Scientist: What surface does this nanobody cover on its target, the phosphatase-like domain of a beta-lactamase hydrolase-like protein from Gammaproteobacteria? Here are the sequences, with the nanobody numbered sequentially along its chain.

Target: MSLSIPNLLFVEPNHYAGGYVSPEALEQVKAAGITHVIDMLPDNEHGGFDEAGLAGELGLFYAHLPILGGHDLSRDNAEALDRLLAEAGDSKVLVHCMSGNRVGALFALRAHWVQGLPAVEALQVGRRYGLTKLEPLVIQLIGL

Starting nanobody: EVQLVESGGGLVQAGGSLRLSCVASGITDGLDTMAWYRQPPGNERDWVATIIGDNIYYADSVKGRFTVSRDNAKNTLYLQMNSLEPEDTATYYCWDEDYMIWGQGTLVTVSS

Folding the sequences together gives this model.
């Protein structure tokens, strides 16, 4: 089943990473058997859509982990992402922002700062999760 | 280095129209994910619209009145604003999602 989410990626075994989630897309997320949504959009990027509210109505587990700017690409937020993924376990999880790029960036930082992977390997993890044009910033943050 | 420069703001009467432009420099792969935000006086910056590839998403308050378009030959993002209301008064900012950078903003004032 196709989800109407831009730049959507599946990372085996159970992670989805992508961009903007509309109300229609969130209904599709539920129908696809995804049970957890990690929303990386700041409150002011929802344009009046109450994503948390609709997620609750659909019975989805919803967490808000806002990433607005480069200062939010931080160890604290990488650790928060790690905790949310651990809480979801083997459940299907969607992690999303507007384009997917912030998602990929934070997964790279989690891989390096939290999981201890070497910086080059952590960048590859980020790329699998949607890291593209933010790669130079991630390179700077992890010291390559 | 990527830089964004907005223009086209000004004073317009309610019901009127304006077209804003955002010229990007330092981008070699064309524009991809770009957005418009606005900051009303004394308020927080709010999302207006985003273009991602061929898809365009709008905030509820502007849907049907505002149109985003892109000219990759000119590395320019546009915001066509129709049926303007006094509540649309704000500084309008261009945002590049992929580089996480803002333009300087252009002021739009809608008089009643």
């Amino acid at each position: 089943m196709s989800l109407s989410i831009p730049n959507l990626l599946f990372v085996e075994p159970n992670h989805y990473a992508g961009g903007y989630v509309s109300p229609e897309a969130l209904e599709q997320v539920k129908a696809a058997g995804i049970t957890h949504v990690i929303d990386m959009l700041p409150d002011n990027e929802h344009g009046g859509f109450d994503e948390a509210g609709l997620a609750g109505e659909l019975g989805l587990f919803y967490a808000h982990l806002p990433i607005l700017g480069g200062h939010d690409l931080s160890r604290d937020n990488a650790e928060a992402l790690d905790r949310l993924l651990a809480e979801a376990g083997d459940s299907k999880v969607l992690v999303h922002c507007m384009s997917g790029n912030r998602v990929g960036a934070l997964f790279a930082l989690r891989a390096h700062w939290v999981q201890g992977l070497p910086a080059v390997e952590a960048l590859q993890v980020g790329r699998r999760y949607g890291l593209t044009k933010l790669e130079p910033l991630v390179i700077q943050l992890i010291g390559l | 280095e990527v830089q964004l420069v907005e223009s086209g703001g000004g004073l317009v009467q309610a019901g009127g129209s304006l077209r804003l432009s955002c010229v990007a420099s330092g981008i070699t792969d064309g524009l991809d994910t770009m957005a418009w935000y606005r900051q009303p006086p004394g308020n927080e910056r709010d999302w207006v619209a985003t273009i991602i590839g061929d898809n365009i998403y709008y905030a509820d308050s502007v849907k049907g009145r505002f149109t985003v378009s892109r000219d990759n030959a000119k590395n320019t993002l546009y915001l066509q604003m129709n049926s303007l209301e006094p509540e649309d008064t704000a500084t309008y900012y261009c945002w590049d999602e992929d580089y996480m950078i803002w333009g300087q903003g252009t002021l739009v004032t809608v008089s009643s």

Colleague: It covers a patch of loops and helices, with nonpolar surface at the target's Pro6, Tyr20, Met98 and Leu134 and charges at Glu45, Arg102 and Lys133. All structures and binding outcomes here are computed, not measured.

Scientist: The first trial is E97P, in CDR3. Glu97 forms a salt bridge with target Arg102 and touches Ser99, but lies near the like-charged Glu45. Characterise the predicted outcome.

Colleague: Greatly impaired binding, so the starting design remains the current lead. Proline rests against target Met98, but losing the salt bridge probably costs more. Contacts with target Pro6 and Tyr20 also thin out.

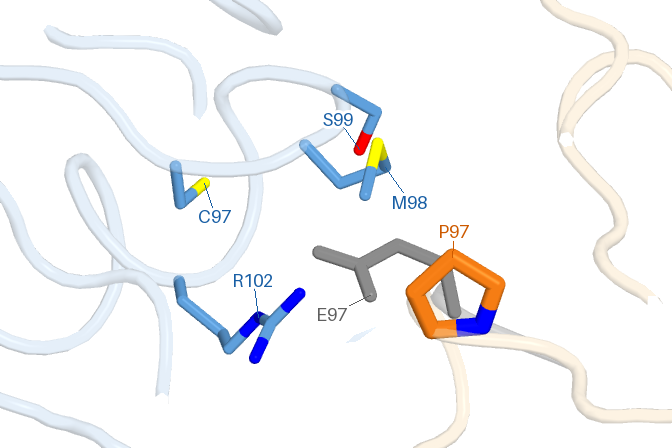
E97P near target Met98, Ser99 and Arg102, with the old side chain gray, the new one orange and target residues blue. The close-ups each come from a single predicted structure, whose polar contacts are dashed; a bond that most other predictions lack is treated as absent in the text.

Scientist: Next is G30N+L31I+N55Y+E97P. Besides Glu97's contacts, Gly30 grazes target Lys133, while Leu31 and Asn55 have no steady partner. Is this variant predicted to bind more strongly?

Colleague: Yes, it appears to, and it becomes the current lead. Asn30 makes a backbone hydrogen bond to target Lys133, which Ile31 brushes. Tyr55 lies against target Ser4 and Pro6, and Pro97 against Met98. Since E97P hurt alone, the accompanying replacements presumably compensate or change its setting.

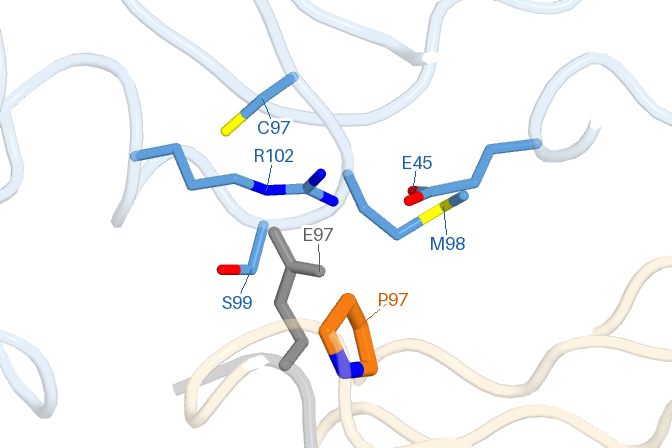
E97P near target Glu45, Met98 and Arg102.

Scientist: In M100D, the old methionine lies against target Gly69, Arg102 and Leu134. Is predicted binding diminished?

Colleague: No; it is enhanced, and this becomes the current lead. Asp100 turns to target Leu68 and His71, and binder Asp96 gains a salt bridge with target Lys133. A shorter, polar side chain may let CDR3 settle better.

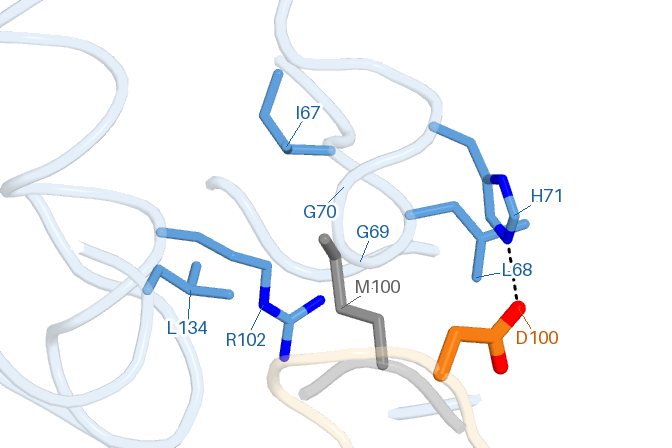
M100D near target Leu68, His71, Arg102 and Leu134.

Scientist: Consider D32Y+Y55I+P97I+Y99R. Asp32 grazes target Asn7, Tyr55 covers Ser4, Ile5 and Pro6, and Pro97 touches Met98. Tyr99 lies against target Lys133 and Leu134, hydrogen-bonding to the lysine's backbone. What is the predicted effect?

Colleague: Severely impaired binding, with a shifted pose. Ile97 still touches target Met98, but Tyr32 and Ile55 find no steady partner. Arg99 brings positive charge beside target Lys133, so repulsion may contribute.

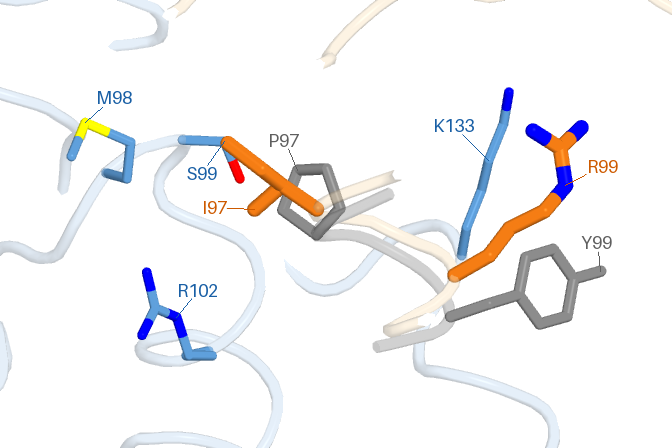
Y99R and P97I near target Met98, Arg102 and Lys133, with the old binder laid onto the new pose.

Scientist: In N30W+D96S+Y99F, all three old residues meet target Lys133: Asn30 now only lightly, Asp96 by a salt bridge, and Tyr99 by packing and a hydrogen bond. Is stronger binding predicted?

Colleague: No, it appears far weaker, and no reliable pose emerges. Removing both a carboxylate and a hydroxyl near that lysine could be responsible, as could tryptophan's bulk.

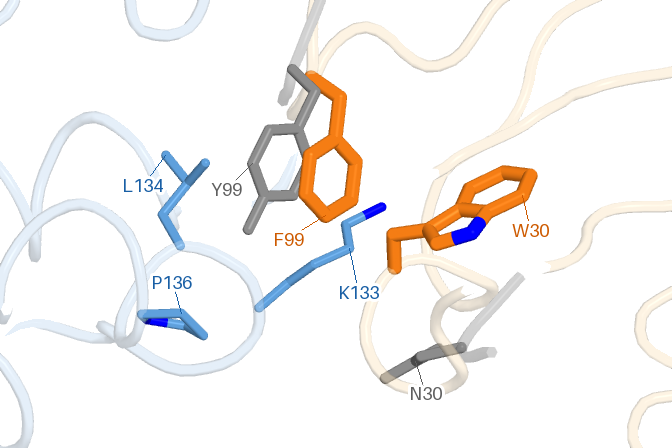
Y99F and N30W near target Lys133 and Leu134, with the variant laid onto the earlier pose.

Scientist: Take Y55R+P97V+D98E. Tyr55 covers target Ser4 to Pro6, and Pro97 touches Met98. Asp98 pairs with target Lys133, hydrogen-bonds to Ser99 and touches Leu134. Does predicted binding fall?

Colleague: Yes, sharply, and the pose moves. Val97 keeps target Met98, but Arg55 only skims Ser4 and Pro6. Glu98 hydrogen-bonds to target Thr132 and loses the salt bridge, suggesting that reach matters as well as charge.

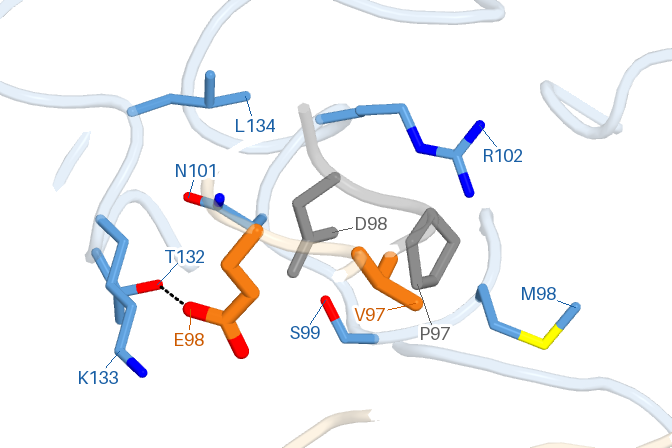
D98E and P97V near target Met98, Ser99, Thr132 and Lys133.

Scientist: D100L replaces the aspartate touching target Leu68 and His71. Characterise the predicted outcome.

Colleague: Greatly impaired binding. Leucine returns to target Gly69, Arg102 and Leu134, where methionine sat, and binder Asp96 loses its salt bridge. Hydrophobic packing there seems to compete with a better CDR3 arrangement.

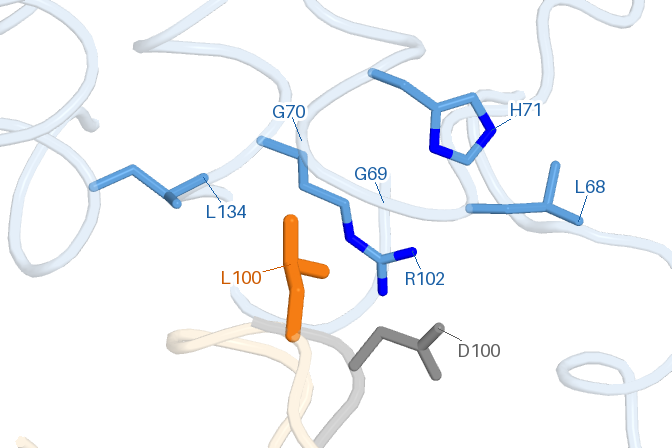
D100L near target Leu68, Gly69, Arg102 and Leu134.

Scientist: Y55N+Y57F+Y99N changes three tyrosines, which respectively touch target Ser4 to Pro6, Tyr20, and Lys133 with Leu134. Is the variant predicted to bind more strongly?

Colleague: No, much more weakly, in an altered pose. Phe57 touches target Pro6 and Tyr20, but Asn55 scarcely reaches Pro6, and Asn99 keeps only packing with Lys133. Losing two broad rings plausibly loosens both patches.

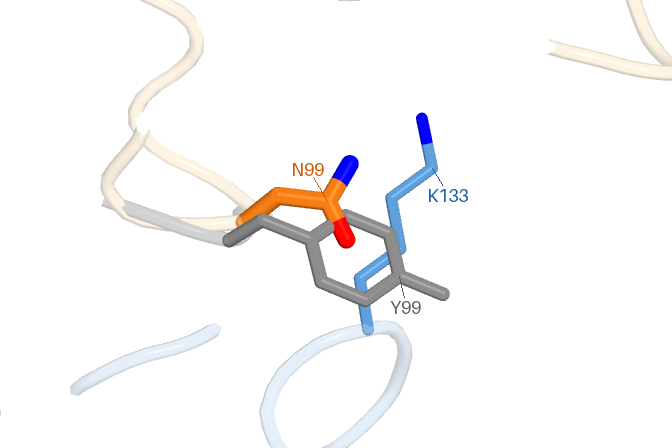
Y99N near target Lys133, with the old binder laid onto the new pose.

Scientist: T33I changes a CDR1 threonine resting on target Ser99. Is predicted binding diminished?

Colleague: Yes, greatly. Isoleucine adds contact with target Met98, but the binder loses Ile52's contact with Tyr20 and Tyr55's with Ile5. The extra bulk may nudge these neighbours out of place.

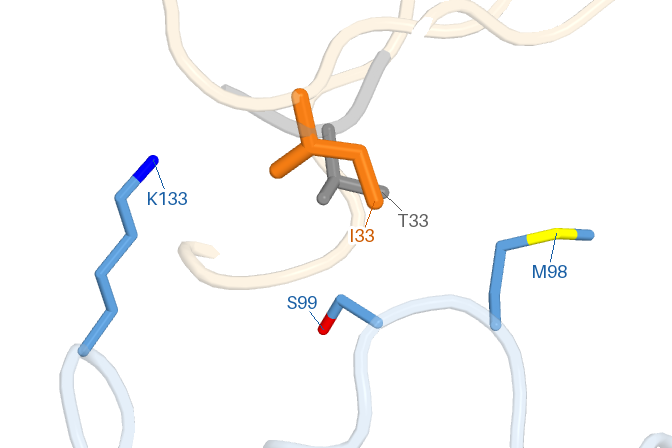
T33I near target Met98, Ser99 and Lys133.

Scientist: Now I52A+P97K+D100F. Ile52 sits against target Pro6, Tyr20 and Met98, Pro97 against Met98, and Asp100 against Leu68 and His71. What is the predicted outcome?

Colleague: Severely impaired binding, with no dependable pose. Alanine offers less nonpolar surface, lysine could repel target Arg102, and phenylalanine puts bulk at 100 again. Any might contribute.

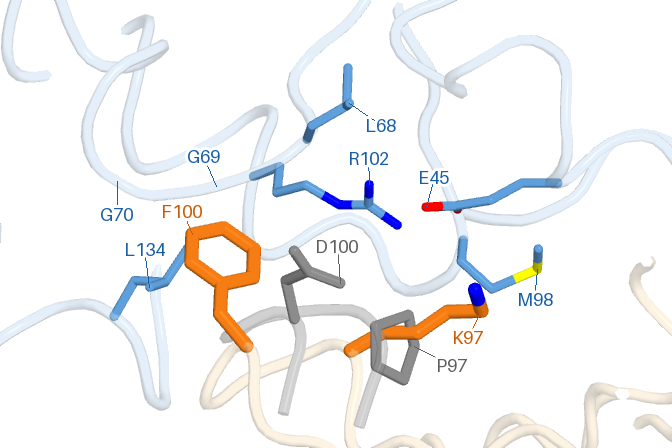
D100F and P97K near target Leu68, Met98 and Arg102.

Scientist: In D54S+Y55R+Y57F+D100M, Asp54 has no steady partner. Tyr55 covers target Ser4 to Pro6, Tyr57 touches Tyr20, and Asp100 meets Leu68 and His71. Is stronger binding predicted?

Colleague: No, far weaker, and the nanobody shifts. Ser54 stays unengaged, Arg55 merely brushes tyrosine's former partners, and Phe57 adds target Pro6. Met100 returns to target Gly69, Arg102 and Leu134, and Asp96's salt bridge disappears, echoing the leucine result.

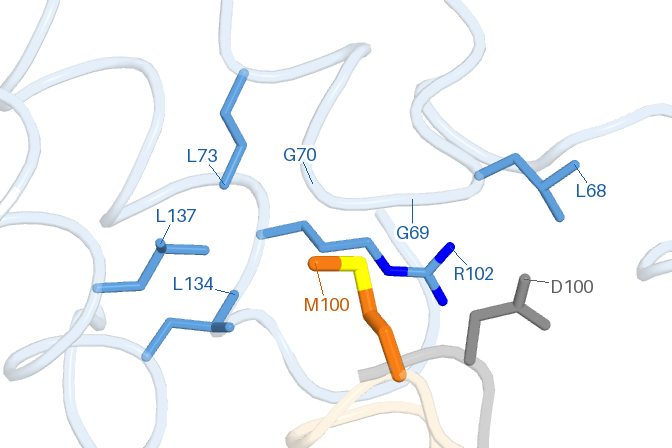
D100M near target Gly69, Arg102 and Leu134.

Scientist: Next comes T33N+P97L+D98S. Thr33 touches target Ser99 and Pro97 touches Met98, while Asp98 bonds with Ser99 and Lys133. Does predicted binding decline?

Colleague: Yes, steeply. Asn33 grazes target Asn7, and Leu97 touches Met98 and Ser99. Ser98 makes a backbone hydrogen bond to target Asn101 but cannot form the Lys133 salt bridge, probably part of the cost.

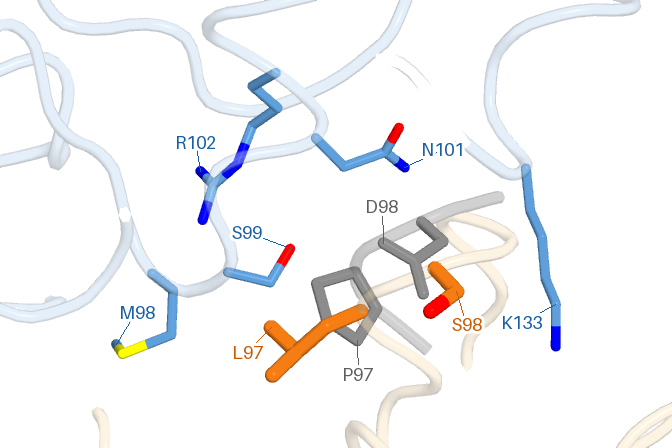
D98S and P97L near target Met98, Ser99, Asn101 and Lys133, with the old binder laid onto the new pose.

Scientist: Y55G removes the CDR2 ring covering target Ser4, Ile5 and Pro6. Characterise the predicted outcome.

Colleague: Greatly impaired binding. Glycine makes no steady contact and the pose shifts. The ring may be an anchor, though glycine's flexibility could also matter.

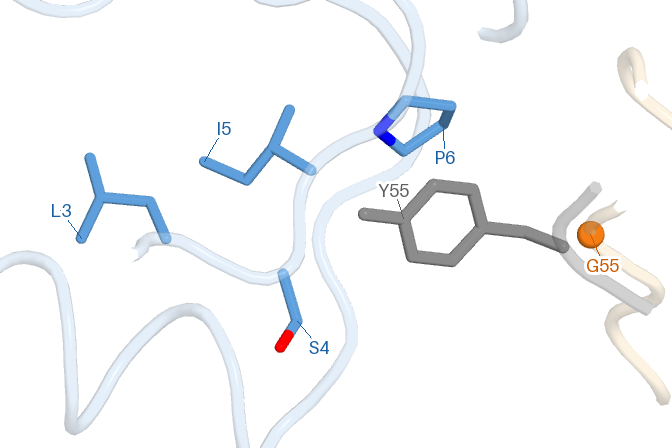
Y55G near target Ser4, Ile5 and Pro6.

Scientist: Y55S puts a small hydroxyl side chain in place of that same ring. Is it predicted to bind more strongly than the current lead?

Colleague: No, far more weakly. Serine also makes no steady contact, while the rest of the interface changes little. That points to the ring's own packing, which suits a proline-containing surface.

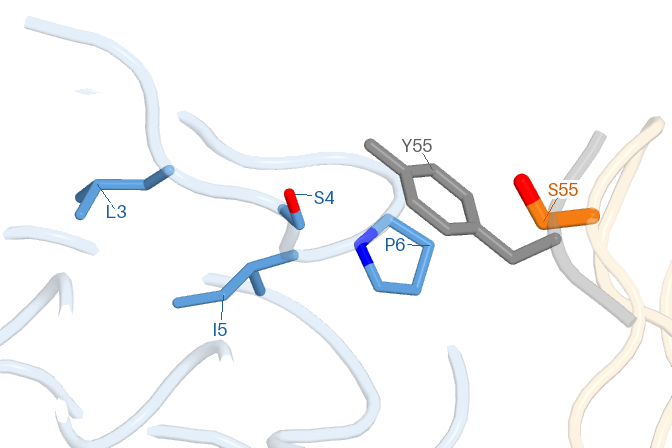
Y55S near target Ser4, Ile5 and Pro6.

Scientist: D98T replaces the aspartate that engages target Ser99, Lys133 and Leu134. Is predicted binding diminished?

Colleague: Yes, drastically, and no convincing pose remains. Threonine is neutral and branched, so this single replacement suggests that aspartate's charge and shape help hold CDR3 in place.

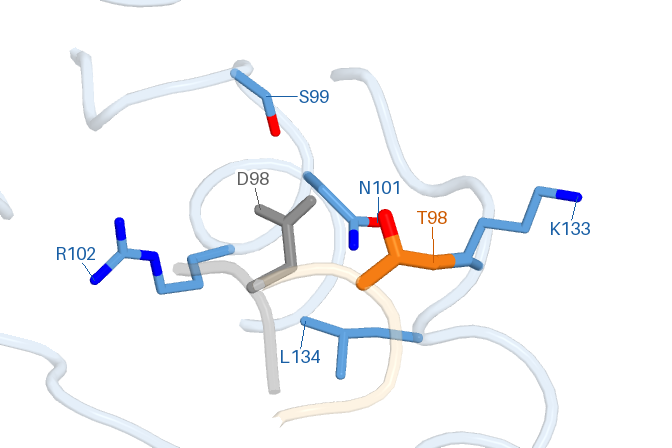
D98T near target Ser99, Arg102 and Lys133.

Scientist: In T28S+T33G+D100S, Thr28 has no steady partner, Thr33 touches target Ser99, and Asp100 meets Leu68 and His71. What is the predicted effect?

Colleague: Improved binding, making this the current lead. Ser28 stays unengaged, Gly33 skims target Met98 and Ser99, and Ser100 keeps Leu68. In CDR1, Ile27 now touches target Lys133, Asn30 hydrogen-bonds to Thr132, and Asp32 to Asn7. Less bulk may let that loop approach, though no one replacement can be credited.

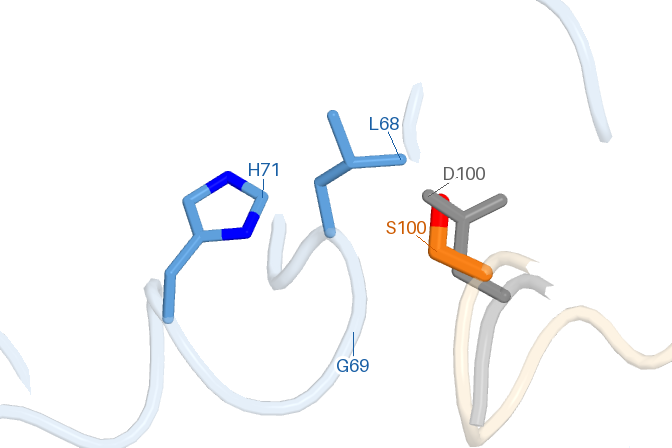
D100S near target Leu68, Gly69 and His71.

Scientist: Consider I52V+Y55F+P97V+Y99K. Ile52 touches target Pro6, Tyr20, Met98 and Ser99, Tyr55 covers Ser4 to Pro6, and Pro97 meets Met98. Tyr99 touches target Leu134 and hydrogen-bonds to Lys133. Is stronger binding predicted?

Colleague: No, much weaker. Phe55 keeps tyrosine's contacts and Val97 adds target Glu45, but Val52 loses Tyr20 and Met98. Lys99 still packs but loses the hydrogen bond, and CDR1 contacts fall away. Shorter reach at 52 and positive charge at 99 are plausible causes.

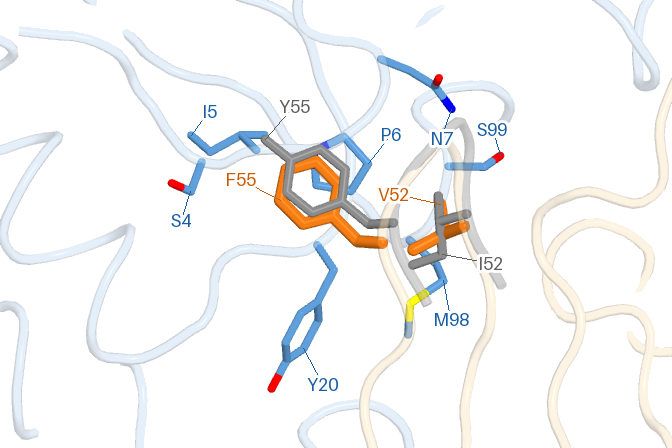
I52V and Y55F near target Ser4, Pro6, Tyr20 and Met98.

Scientist: In D32G+I52M+P97Q, Asp32 hydrogen-bonds to target Asn7 and, through a backbone contact, Lys133. Ile52 has those same four partners, and Pro97 touches target Met98. Is predicted binding diminished?

Colleague: Yes, greatly. Gly32 only grazes target Ser99 and Lys133, while Met52 and Gln97 touch just Met98. Losing aspartate's bonds and isoleucine's branched fit probably loosens both loops.

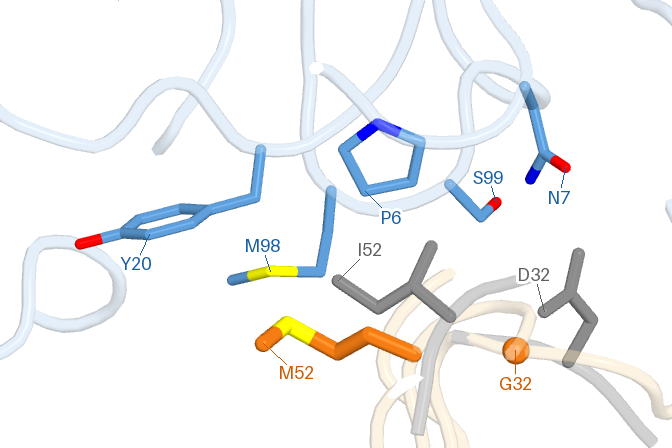
I52M and D32G near target Pro6, Asn7, Tyr20 and Met98.

Scientist: Which design is best overall?

Colleague: The one carrying T28S+G30N+L31I+T33G+N55Y+E97P+M100S relative to the start. It is predicted to bind far better, with a confidently modelled interface.

Final nanobody: EVQLVESGGGLVQAGGSLRLSCVASGISDNIDGMAWYRQPPGNERDWVATIIGDYIYYADSVKGRFTVSRDNAKNTLYLQMNSLEPEDTATYYCWDPDYSIWGQGTLVTVSS

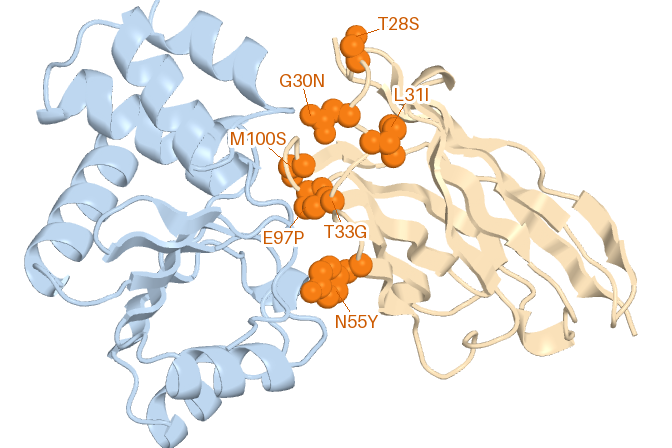
The final complex, with the target pale blue, the binder pale orange and side chains that differ from the start as orange spheres.

Scientist: So what does this target want from a binder?

Colleague: The predictions favor surrounding target Lys133 with the binder's Asp96, Asp98 and Tyr99, with Asp98 also pairing with target Arg102. Binder Asn30 and Asp32 add hydrogen bonds to target Thr132 and Asn7. The nonpolar patch suits a ring at binder position 55 over target Ser4 to Pro6, with binder Ile52, Tyr57 and Pro97 covering Tyr20 and Met98. Position 33 seems best kept small, and 100 small and polar.

Single replacements argue against shrinking Tyr55, putting threonine at 98, adding hydrophobic bulk at 33 or 100, or introducing Pro97 on its own. Combined replacements suggest, less firmly, keeping Ile52 and avoiding positive charge near target Lys133 and Arg102.